# A minibinder for a bacterial Aha1-like domain

How does a small helical protein grip a surface crowded with carboxylates? Acidic side chains are well hydrated, and a partner has to repay the cost of displacing that water. The target here, a bacterial protein containing an Activator of Hsp90 ATPase homologue 1/2-like C-terminal domain, presents such a surface across strands, loops and helices.

Target sequence: MSGVVEKTLRLTASPERVWNALTDPMELRQWFPEDAELDPRPGSAGWFEWTDHGRFSVRIEEMEPPVRLVWTWAREPGVALDEGHRTTVEWTLTRRDDGGTTLRVRESGFADRKHRDQNDAGWDEELDELVQHLEEDPVSRARPTEGRKAGSRPRPRR

Starting binder, 66 residues: MSKEEYQKAIRRAFEVMKVASYEDYQELKEAKREFRRAWKKEEDEETLLEARNELMSLVERVAAKQ

Here is the predicted structure of the unmutated complex.
């Protein structure tokens, strides 16, 4: 049994702002992988890397700015996309009347339930990082909010 | 903080987390997230060292239990 992972976020940032966070490798590195190489265009192949998890091959399958992004990526680090198991990640951005974004991510094609459950938990963590990243952005902080305020912390946490 | 120093701390934390109790694992995970966030955001040296020291203090306490 493989199932799917699906998460939905209500973001104050515009679809264009969220799109940049998902597609610009320099921005991706601030909330998602520690390092990345990926040209943001259909068919482009590259990688995402975390020090403790390794380097995962990635390919952009579809891009429809600023509403839809699809990539595939490897389950295992160091394995080419054609040689191992891969899943599909679909991002959908819907503009709301208040100017914010309803962001949906759906991952499918899991090898087994363990794989699915690991990534389900991983998405919760990474999406929290995305929200914090967008809330610290000056553009996001300048918009009226309906439930969340972007901001910088006035002092280091202990 | 050099990339090498960052990576060393992250890898050490990861190894200790593999053998930690559930409760220790959760504390380590949160401290690791904070340190990684500071690194990815390119925080100043004082902030980075504070996050690293918080993480390594927990790592050494948990490692001592093994």
């Amino acid at each position: 049994m493989s199932g799917v992972v699906e998460k939905t976020l209500r973001l104050t940032a515009s679809p264009e702002r969220v799109w940049n966070a998902l597609t610009d490798p320099m921005e991706l590195r601030q909330w998602f992988p520690e390092d990345a190489e990926l040209d943001p265009r259909p068919g482009s192949a590259g990688w995402f890397e975390w020090t403790d998890h390794g380097r995962f091959s990635v390919r952009i399958e579809e891009m429809e700015p600023p509403v839809r992004l699809v990539w595939t990526w490897a389950r295992e680090p160091g394995v080419a996309l054609d040689e191992g198991h891969r899943t599909t990640v679909e991002w959908t951005l819907t503009r709301r009347d208040d100017g914010g974004t309803t962001l949906r991510v759906r991952e499918s094609g899991f090898a087994d339930r363990k794989h699915r459950d690991q990534n389900d938990a991983g998405w919760d963590e990474e999406l929290d990082e995305l929200v914090q990243h967008l809330e610290e952005d000056p553009v996001s902080r300048a918009r009226p909010t309906e439930g969340r305020k972007a901001g910088s912390r006035p002092r280091p946490r202990r | 903080m050099s990339k090498e120093e960052y990576q060393k701390a992250i890898r050490r934390a990861f190894e200790v987390m593999k053998v930690a109790s559930y409760e220790d694992y959760q504390e380590l995970k949160e401290a690791k997230r904070e340190f990684r966030r500071a690194w990815k955001k390119e925080e100043d040296e004082e902030t980075l060292l504070e996050a690293r020291n918080e993480l390594m203090s927990l790592v050494e306490r948990v490692a001592a239990k093994q």

All structures and binding effects described here come from computation, not experiment. Every swap is made in the binder, and each variant is compared with the template, the best design so far.

## Helix 1 and the target's Glu34 and Thr51

The first variant combines Tyr6Lys and Ile10Gln. Tyr6 lies against the target's Glu34 and hydrogen-bonds to it, while Ile10 rests on target residues Thr51 and Asp52. The short version for this pair: likely much worse binding. No reliable bound structure emerges. Flexible polar side chains may be poor substitutes for the packing that is lost.

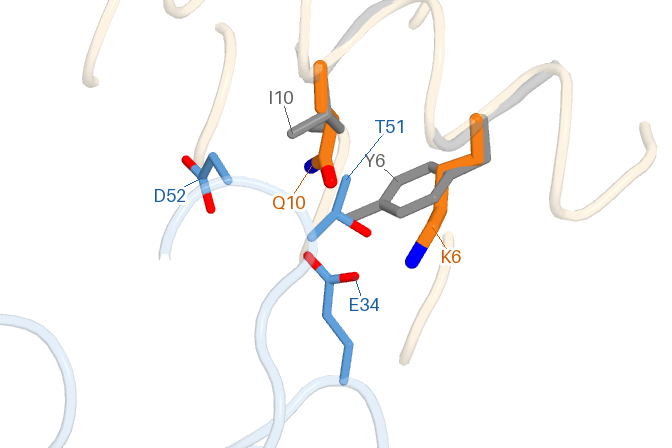
Tyr6Lys and Ile10Gln overlaid on the template's pose near Glu34, Thr51 and Asp52, with old side chains gray, new ones orange and target residues blue. In every panel, a dashed line is a polar contact in that particular model; the text goes by what most predictions agree on, which may be fewer bonds.

Tyr6Lys is next paired with Arg11Asn, which replaces an arginine leaning on the target's Thr51. This variant's engagement with the target likely fades sharply. Its placement is again uncertain. The shared loss of Tyr6 is a suspect, though neither variant isolates it.

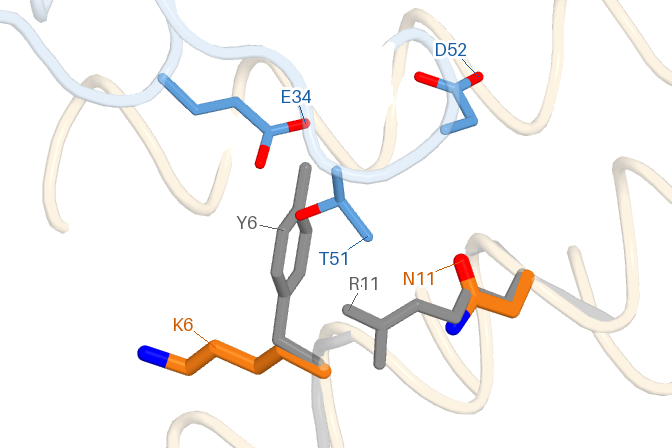
Tyr6Lys and Arg11Asn overlaid on the template's pose near target Glu34, Thr51 and Asp52.

## Helix 3 and the target's tail

Glu50Ala trims a helix 3 residue that has no lasting contact with the target. If the binder undergoes this swap, the complex is predicted to form about as readily. The binder shifts, but alanine makes no steady contact either, which suggests the position contributes little.

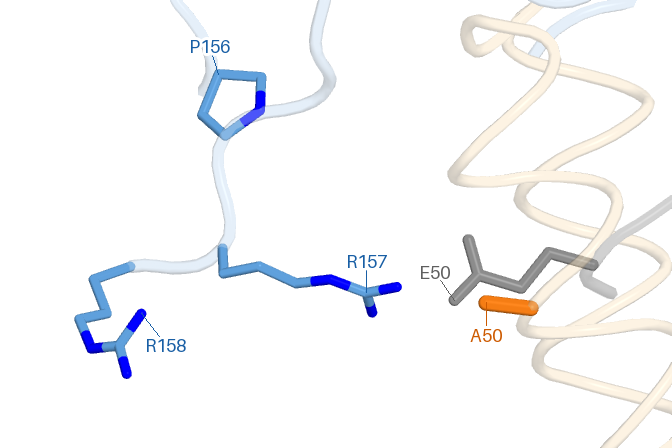
Glu50Ala with target Pro156, Arg157 and Arg158.

Glu30Arg and Glu54Lys reverse two charges. Glu30, in helix 2, has no regular partner, while Glu54 forms a salt bridge with the target's last residue, Arg158. Should both be adopted, the target is expected to be held about equally tightly. Neither new side chain keeps a contact, and in the shifted complex binder Lys40 reaches target Arg29. The bridge to the tail looks dispensable, and the starting design remains the template.

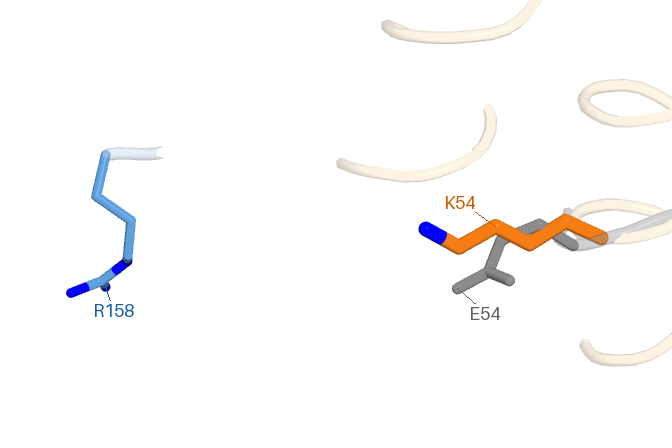
Glu54Lys with target Arg158.

## The aromatic residues of helix 1

Tyr6Ala removes the ring and hydroxyl that meet the target's Glu34. In the presence of this swap, modelled binding appears greatly diminished. The binder finds no dependable position. This single change shows that Tyr6 matters, probably because it supplies both a broad surface and a hydrogen-bond donor.

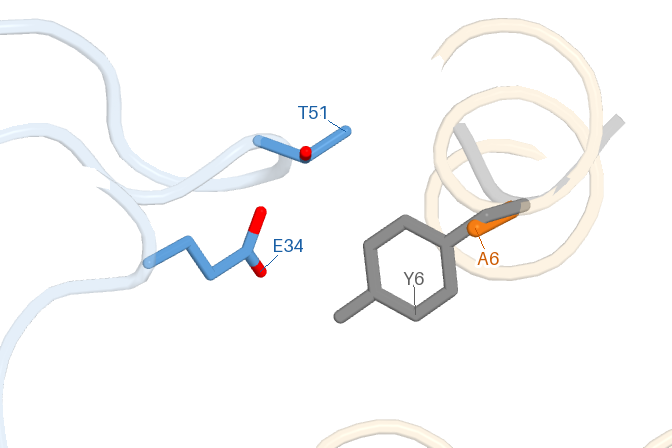
Tyr6Ala overlaid on the template's pose near target Glu34 and Thr51.

Phe14Leu replaces the ring lying against the target's Asp52 with a branched aliphatic group. The short version for Phe14Leu: likely much worse binding. No trustworthy complex is obtained. Hydrophobicity alone seems insufficient, and a flat ring may fit this loop better.

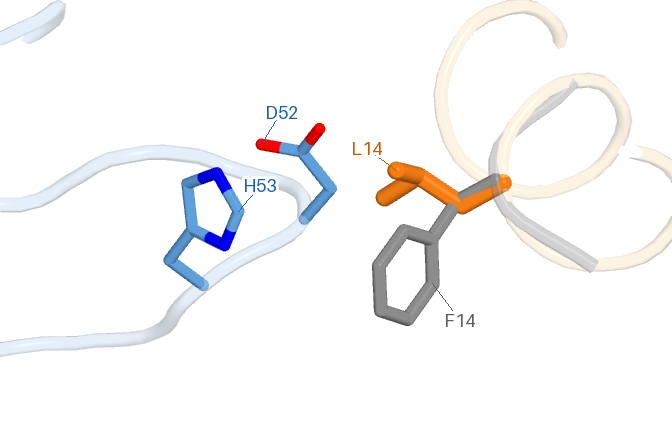
Phe14Leu overlaid on the template's pose near target Asp52 and His53.

## The basic face of helix 2

Lys40Arg alters a lysine that fits against target residues Gln30 and Glu34 and hydrogen-bonds to the backbone of Trp31 and Phe32. This variant's engagement with the target likely fades. Arginine keeps the backbone bonds and Gln30, and adds packing on target Trp31 and a salt bridge to Glu129. However, it leaves Glu34, and binder Lys3 loses its bridge to target Asp35. Lysine's compact tip may suit the niche better.

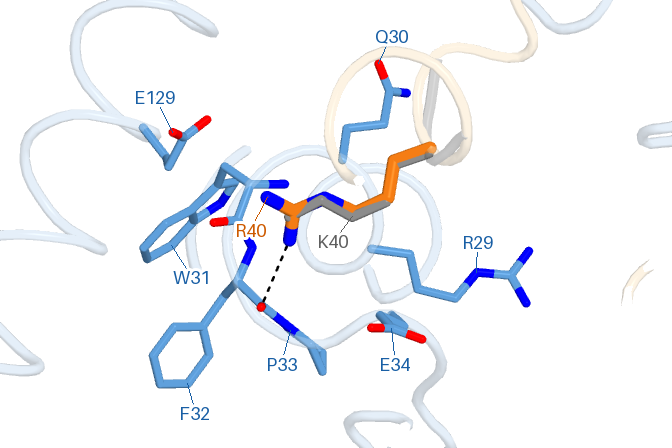
Lys40Arg, with the old binder overlaid on the new pose, near target residues Arg29 through Glu34 and Glu129.

Arg37Asn shortens a residue that bridges to the target's Glu129, hydrogen-bonds to Gln132 and sits near the like-charged Arg153. With this swap, the complex is predicted to form less readily. The binder moves, and asparagine retains only a hydrogen bond to Glu129. Arginine's reach and charge apparently outweigh any nearby repulsion.

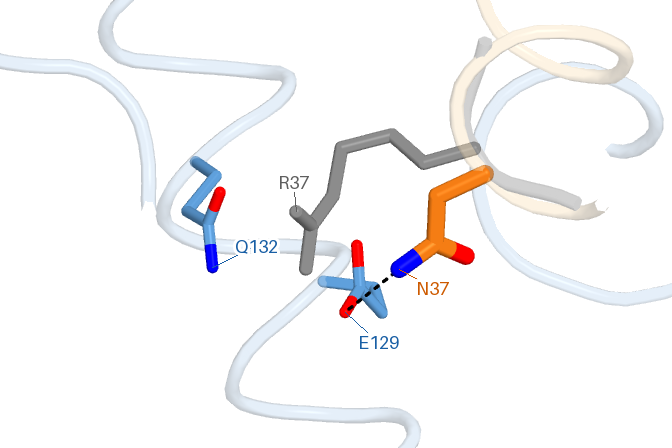
Arg37Asn with target Glu129 and Gln132.

## Positions 6 and 10 of helix 1

Tyr6His and Ile10Leu are conservative swaps at the residues touching target Glu34 and target Thr51 and Asp52, respectively. Should they be adopted, the target is expected to be held far more weakly. The model settles on no clear arrangement. Histidine's shorter reach or leucine's different branching could be responsible, and the template stays unchanged.

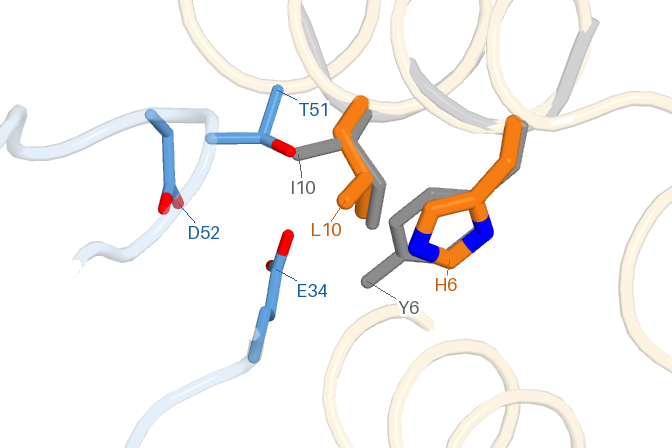
Tyr6His and Ile10Leu overlaid on the template's pose near target Glu34, Thr51 and Asp52.

## Helix 2 and the loop that follows it

Glu43Arg reverses the charge of a loop residue with no stable target contact. In its presence, modelled binding appears enhanced, and this variant becomes the template. The binder shifts, leaving Arg43 near the target's Arg141 and Arg157. Those like-charge neighbors do not explain the gain. Removing a carboxylate beside a largely acidic site may help.

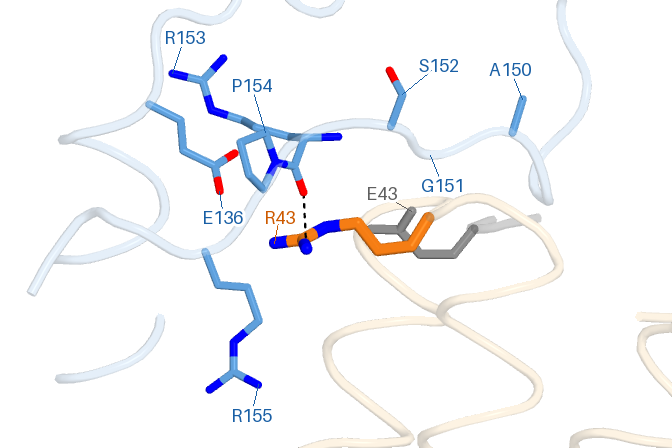
Glu43Arg with target Glu136 and the stretch from Ala150 to Arg155.

Lys32Arg comes with Asp44Val. Lys32 pairs with the target's Asp52, while Asp44, in the loop, has no consistent partner. The short version for these swaps: likely much worse binding. The binder moves, yet Arg32 keeps the salt bridge and Val44 makes no lasting contact, so the contacts leave the loss unexplained.

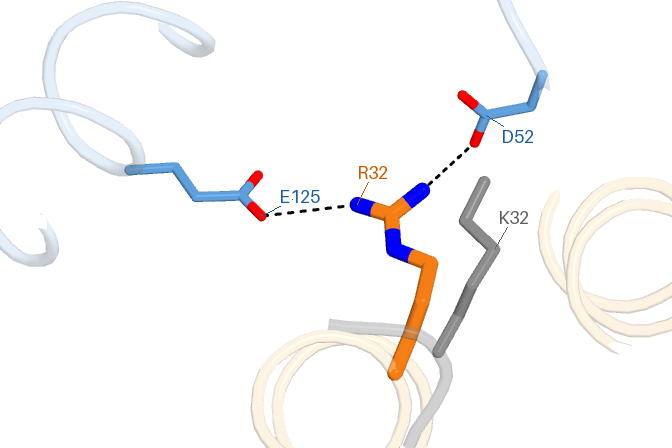
Lys32Arg with target Asp52 and Glu125.

Glu34Asp shortens the binder's own Glu34, which has no steady target contact, and Lys40Tyr replaces the lysine bonded to the backbone of target Trp31 and Phe32. This variant's engagement with the target likely fades severely. No convincing complex results. A neutral ring probably cannot serve that backbone as an ammonium group does, though aspartate could also weaken the helix.

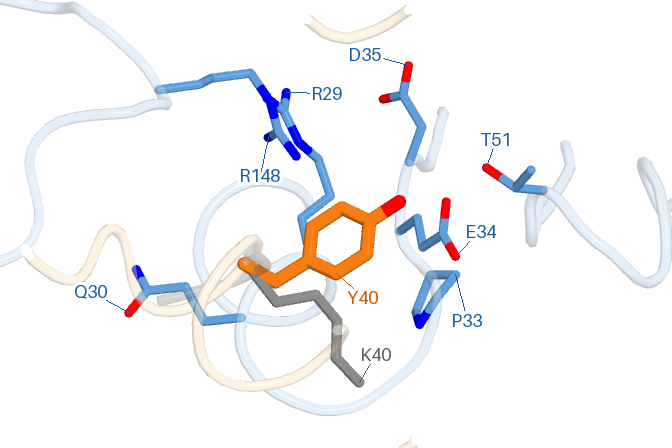
Lys40Tyr overlaid on the template's pose near target Arg29, Gln30, Pro33, Glu34, Asp35 and Thr51.

Gln7Tyr and Lys41Leu change both contacting helices. Gln7 touches the target's Thr51, while Lys41 lies along target Gln30 and Glu136, bridging to the latter and hydrogen-bonding to His133. If the binder undergoes both swaps, the complex is predicted to form far less readily. Its geometry is left in doubt. Leucine cannot make lysine's polar bonds, but crowding by tyrosine is also possible.

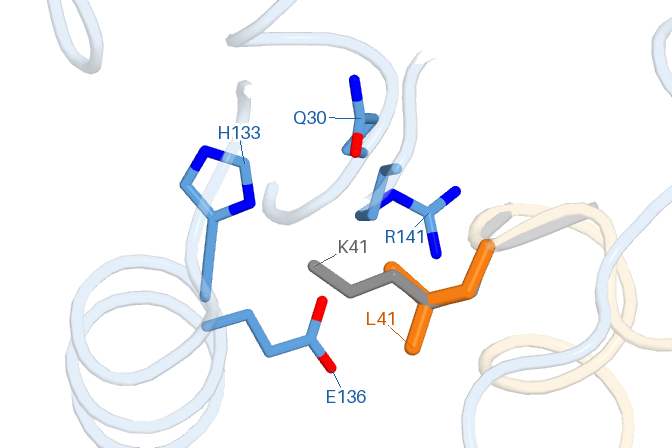
Lys41Leu overlaid on the template's pose near target Gln30, His133, Glu136 and Arg141.

Arg43Tyr revisits the loop arginine near target Arg141 and Arg157. Should it be adopted, the target is expected to be held about as tightly. Tyrosine only grazes target Glu136 in a shifted complex. Positive charge thus seems optional here, consistent with the earlier gain coming from losing glutamate. The template keeps Arg43.

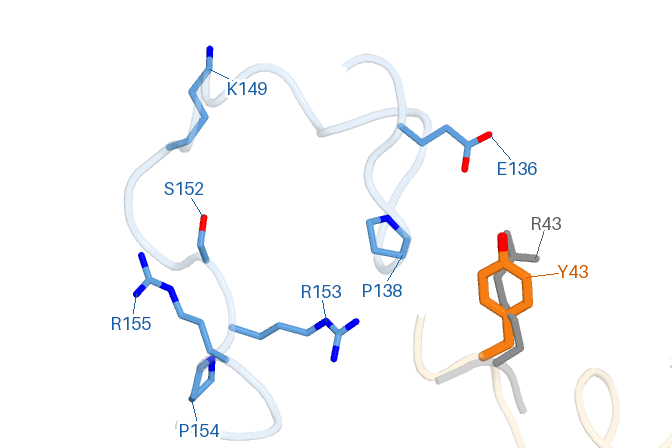
Arg43Tyr with target Glu136, Pro138, Lys149 and Ser152 through Arg155.

Ser2Thr changes an N-terminal residue with no regular contact, and Arg37Met removes the template's salt bridge from position 37 to target Glu129. In their presence, modelled binding appears greatly diminished. The binder's position cannot be assigned with confidence. Given the asparagine result, losing Arg37 is the likelier cause.

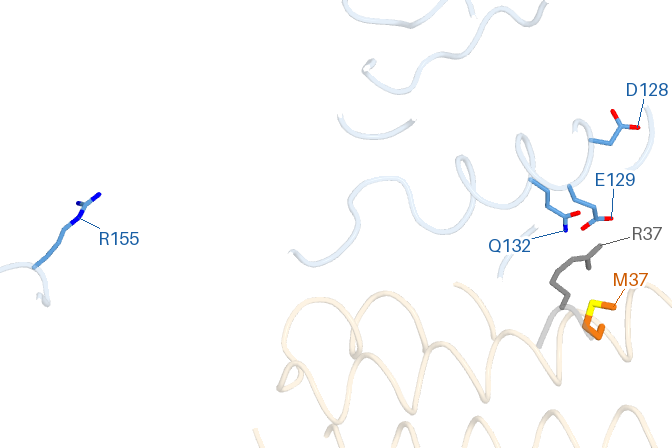
Arg37Met with target Asp128, Glu129, Gln132 and Arg155.

## Around the target's Thr51 and Asp52

Ile10Met and Phe14Asn replace the isoleucine on target Thr51 and Asp52 and the ring on Asp52. The short version for this pair: likely much worse binding. Met10 touches only Thr51, and Asn14 hydrogen-bonds to Asp52. As the binder moves, its Arg11 leaves target Thr51 and its Arg33 leaves target Asp128. Binder Lys3 pairs with target Glu49 but nears Arg55, and binder Glu42 pairs with target Arg29. The new polar bonds apparently fail to repay the lost packing.

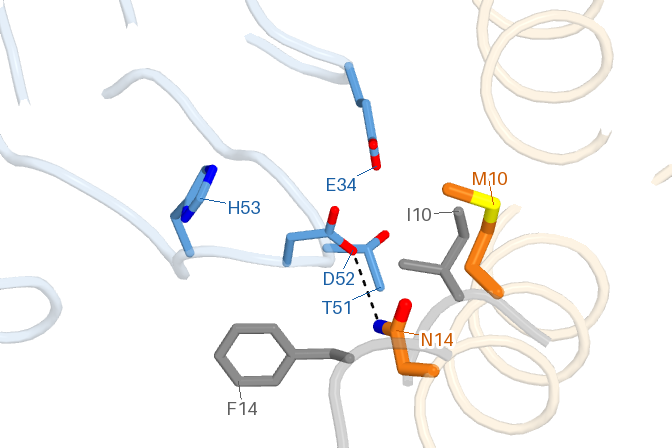
Ile10Met and Phe14Asn with target Glu34, Thr51, Asp52 and His53.

Arg36Lys and Arg37Lys preserve charge. Arg36 rests on target Glu34 and Trp50 and bridges to Glu34 and Asp52, while Arg37 bridges to target Glu129. This variant's engagement with the target likely fades sharply. Lys36 keeps the bridges without the packing, and Lys37 only hydrogen-bonds to target Gln132. Binder Arg33 loses target Asp128, and binder Lys40 loses the backbone of target Trp31. Arginine's broad, flat tip seems to matter at one or both positions.

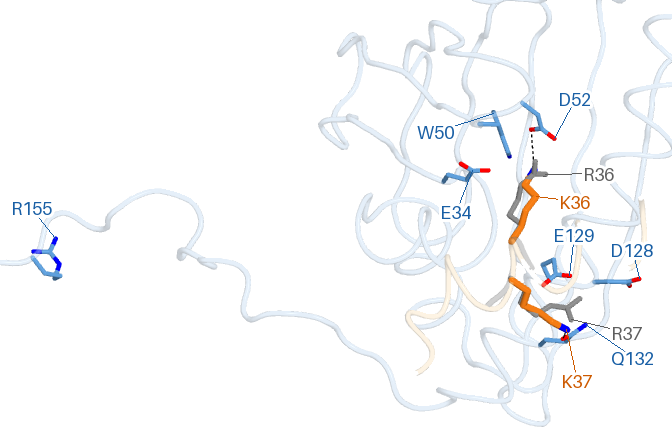
Arg36Lys and Arg37Lys with target Glu34, Trp50, Asp52, Asp128, Glu129, Gln132 and Arg155.

Arg11Ile and Phe14His change the residues lying on target Thr51 and Asp52, respectively. If the binder undergoes both, the complex is predicted to form more readily, and this variant becomes the template. The binder shifts, with each new residue packing on its predecessor's partner. Isoleucine may suit threonine's methyl group, and histidine offers a flat but more polar ring beside the carboxylate. Neither swap can be credited alone.

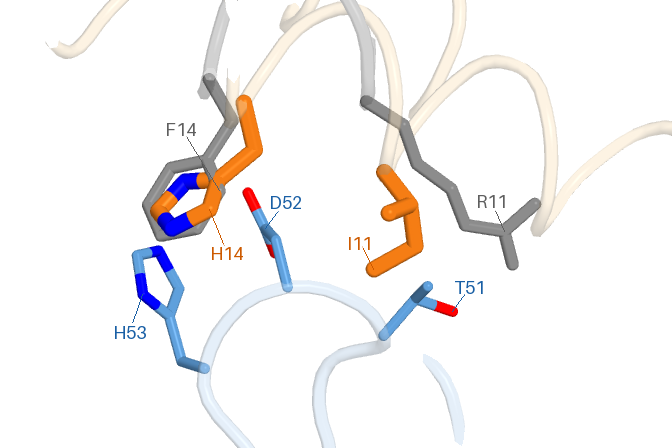
Arg11Ile and Phe14His with target Thr51, Asp52 and His53.

## What the target wants

The best design carries Arg11Ile, Phe14His and Glu43Arg. It is predicted to bind far better than the start, with a confidently modelled interface in which Arg43 now bridges to target Glu136.

Final binder: MSKEEYQKAIIRAHEVMKVASYEDYQELKEAKREFRRAWKKERDEETLLEARNELMSLVERVAAKQ

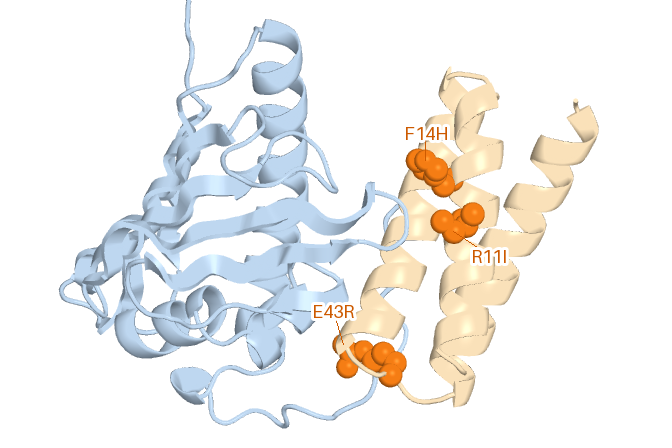
The final complex, with the target pale blue, the binder pale orange and side chains that differ from the start as orange spheres.

On helix 1, the predictions favor shaped packing surfaces: Tyr6 against target Glu34, Ile10 and Ile11 against the Thr51 loop, and a flat ring at position 14 beside target Asp52.

On helix 2, they favor specific cations. Arg36 serves target Glu34 and Asp52, Arg37 serves target Glu129 and Gln132, and Lys40 serves the backbone of target Trp31 and Phe32. Binder Lys29, Lys32, Arg33 and Lys41 add salt bridges, though none is tested alone.

Binder positions 30, 50 and 54 look tolerant, and position 43 does better with arginine or tyrosine than with glutamate. The predictions argue against stripping the rings from positions 6 and 14, neutralizing position 37, or treating lysine and arginine as interchangeable.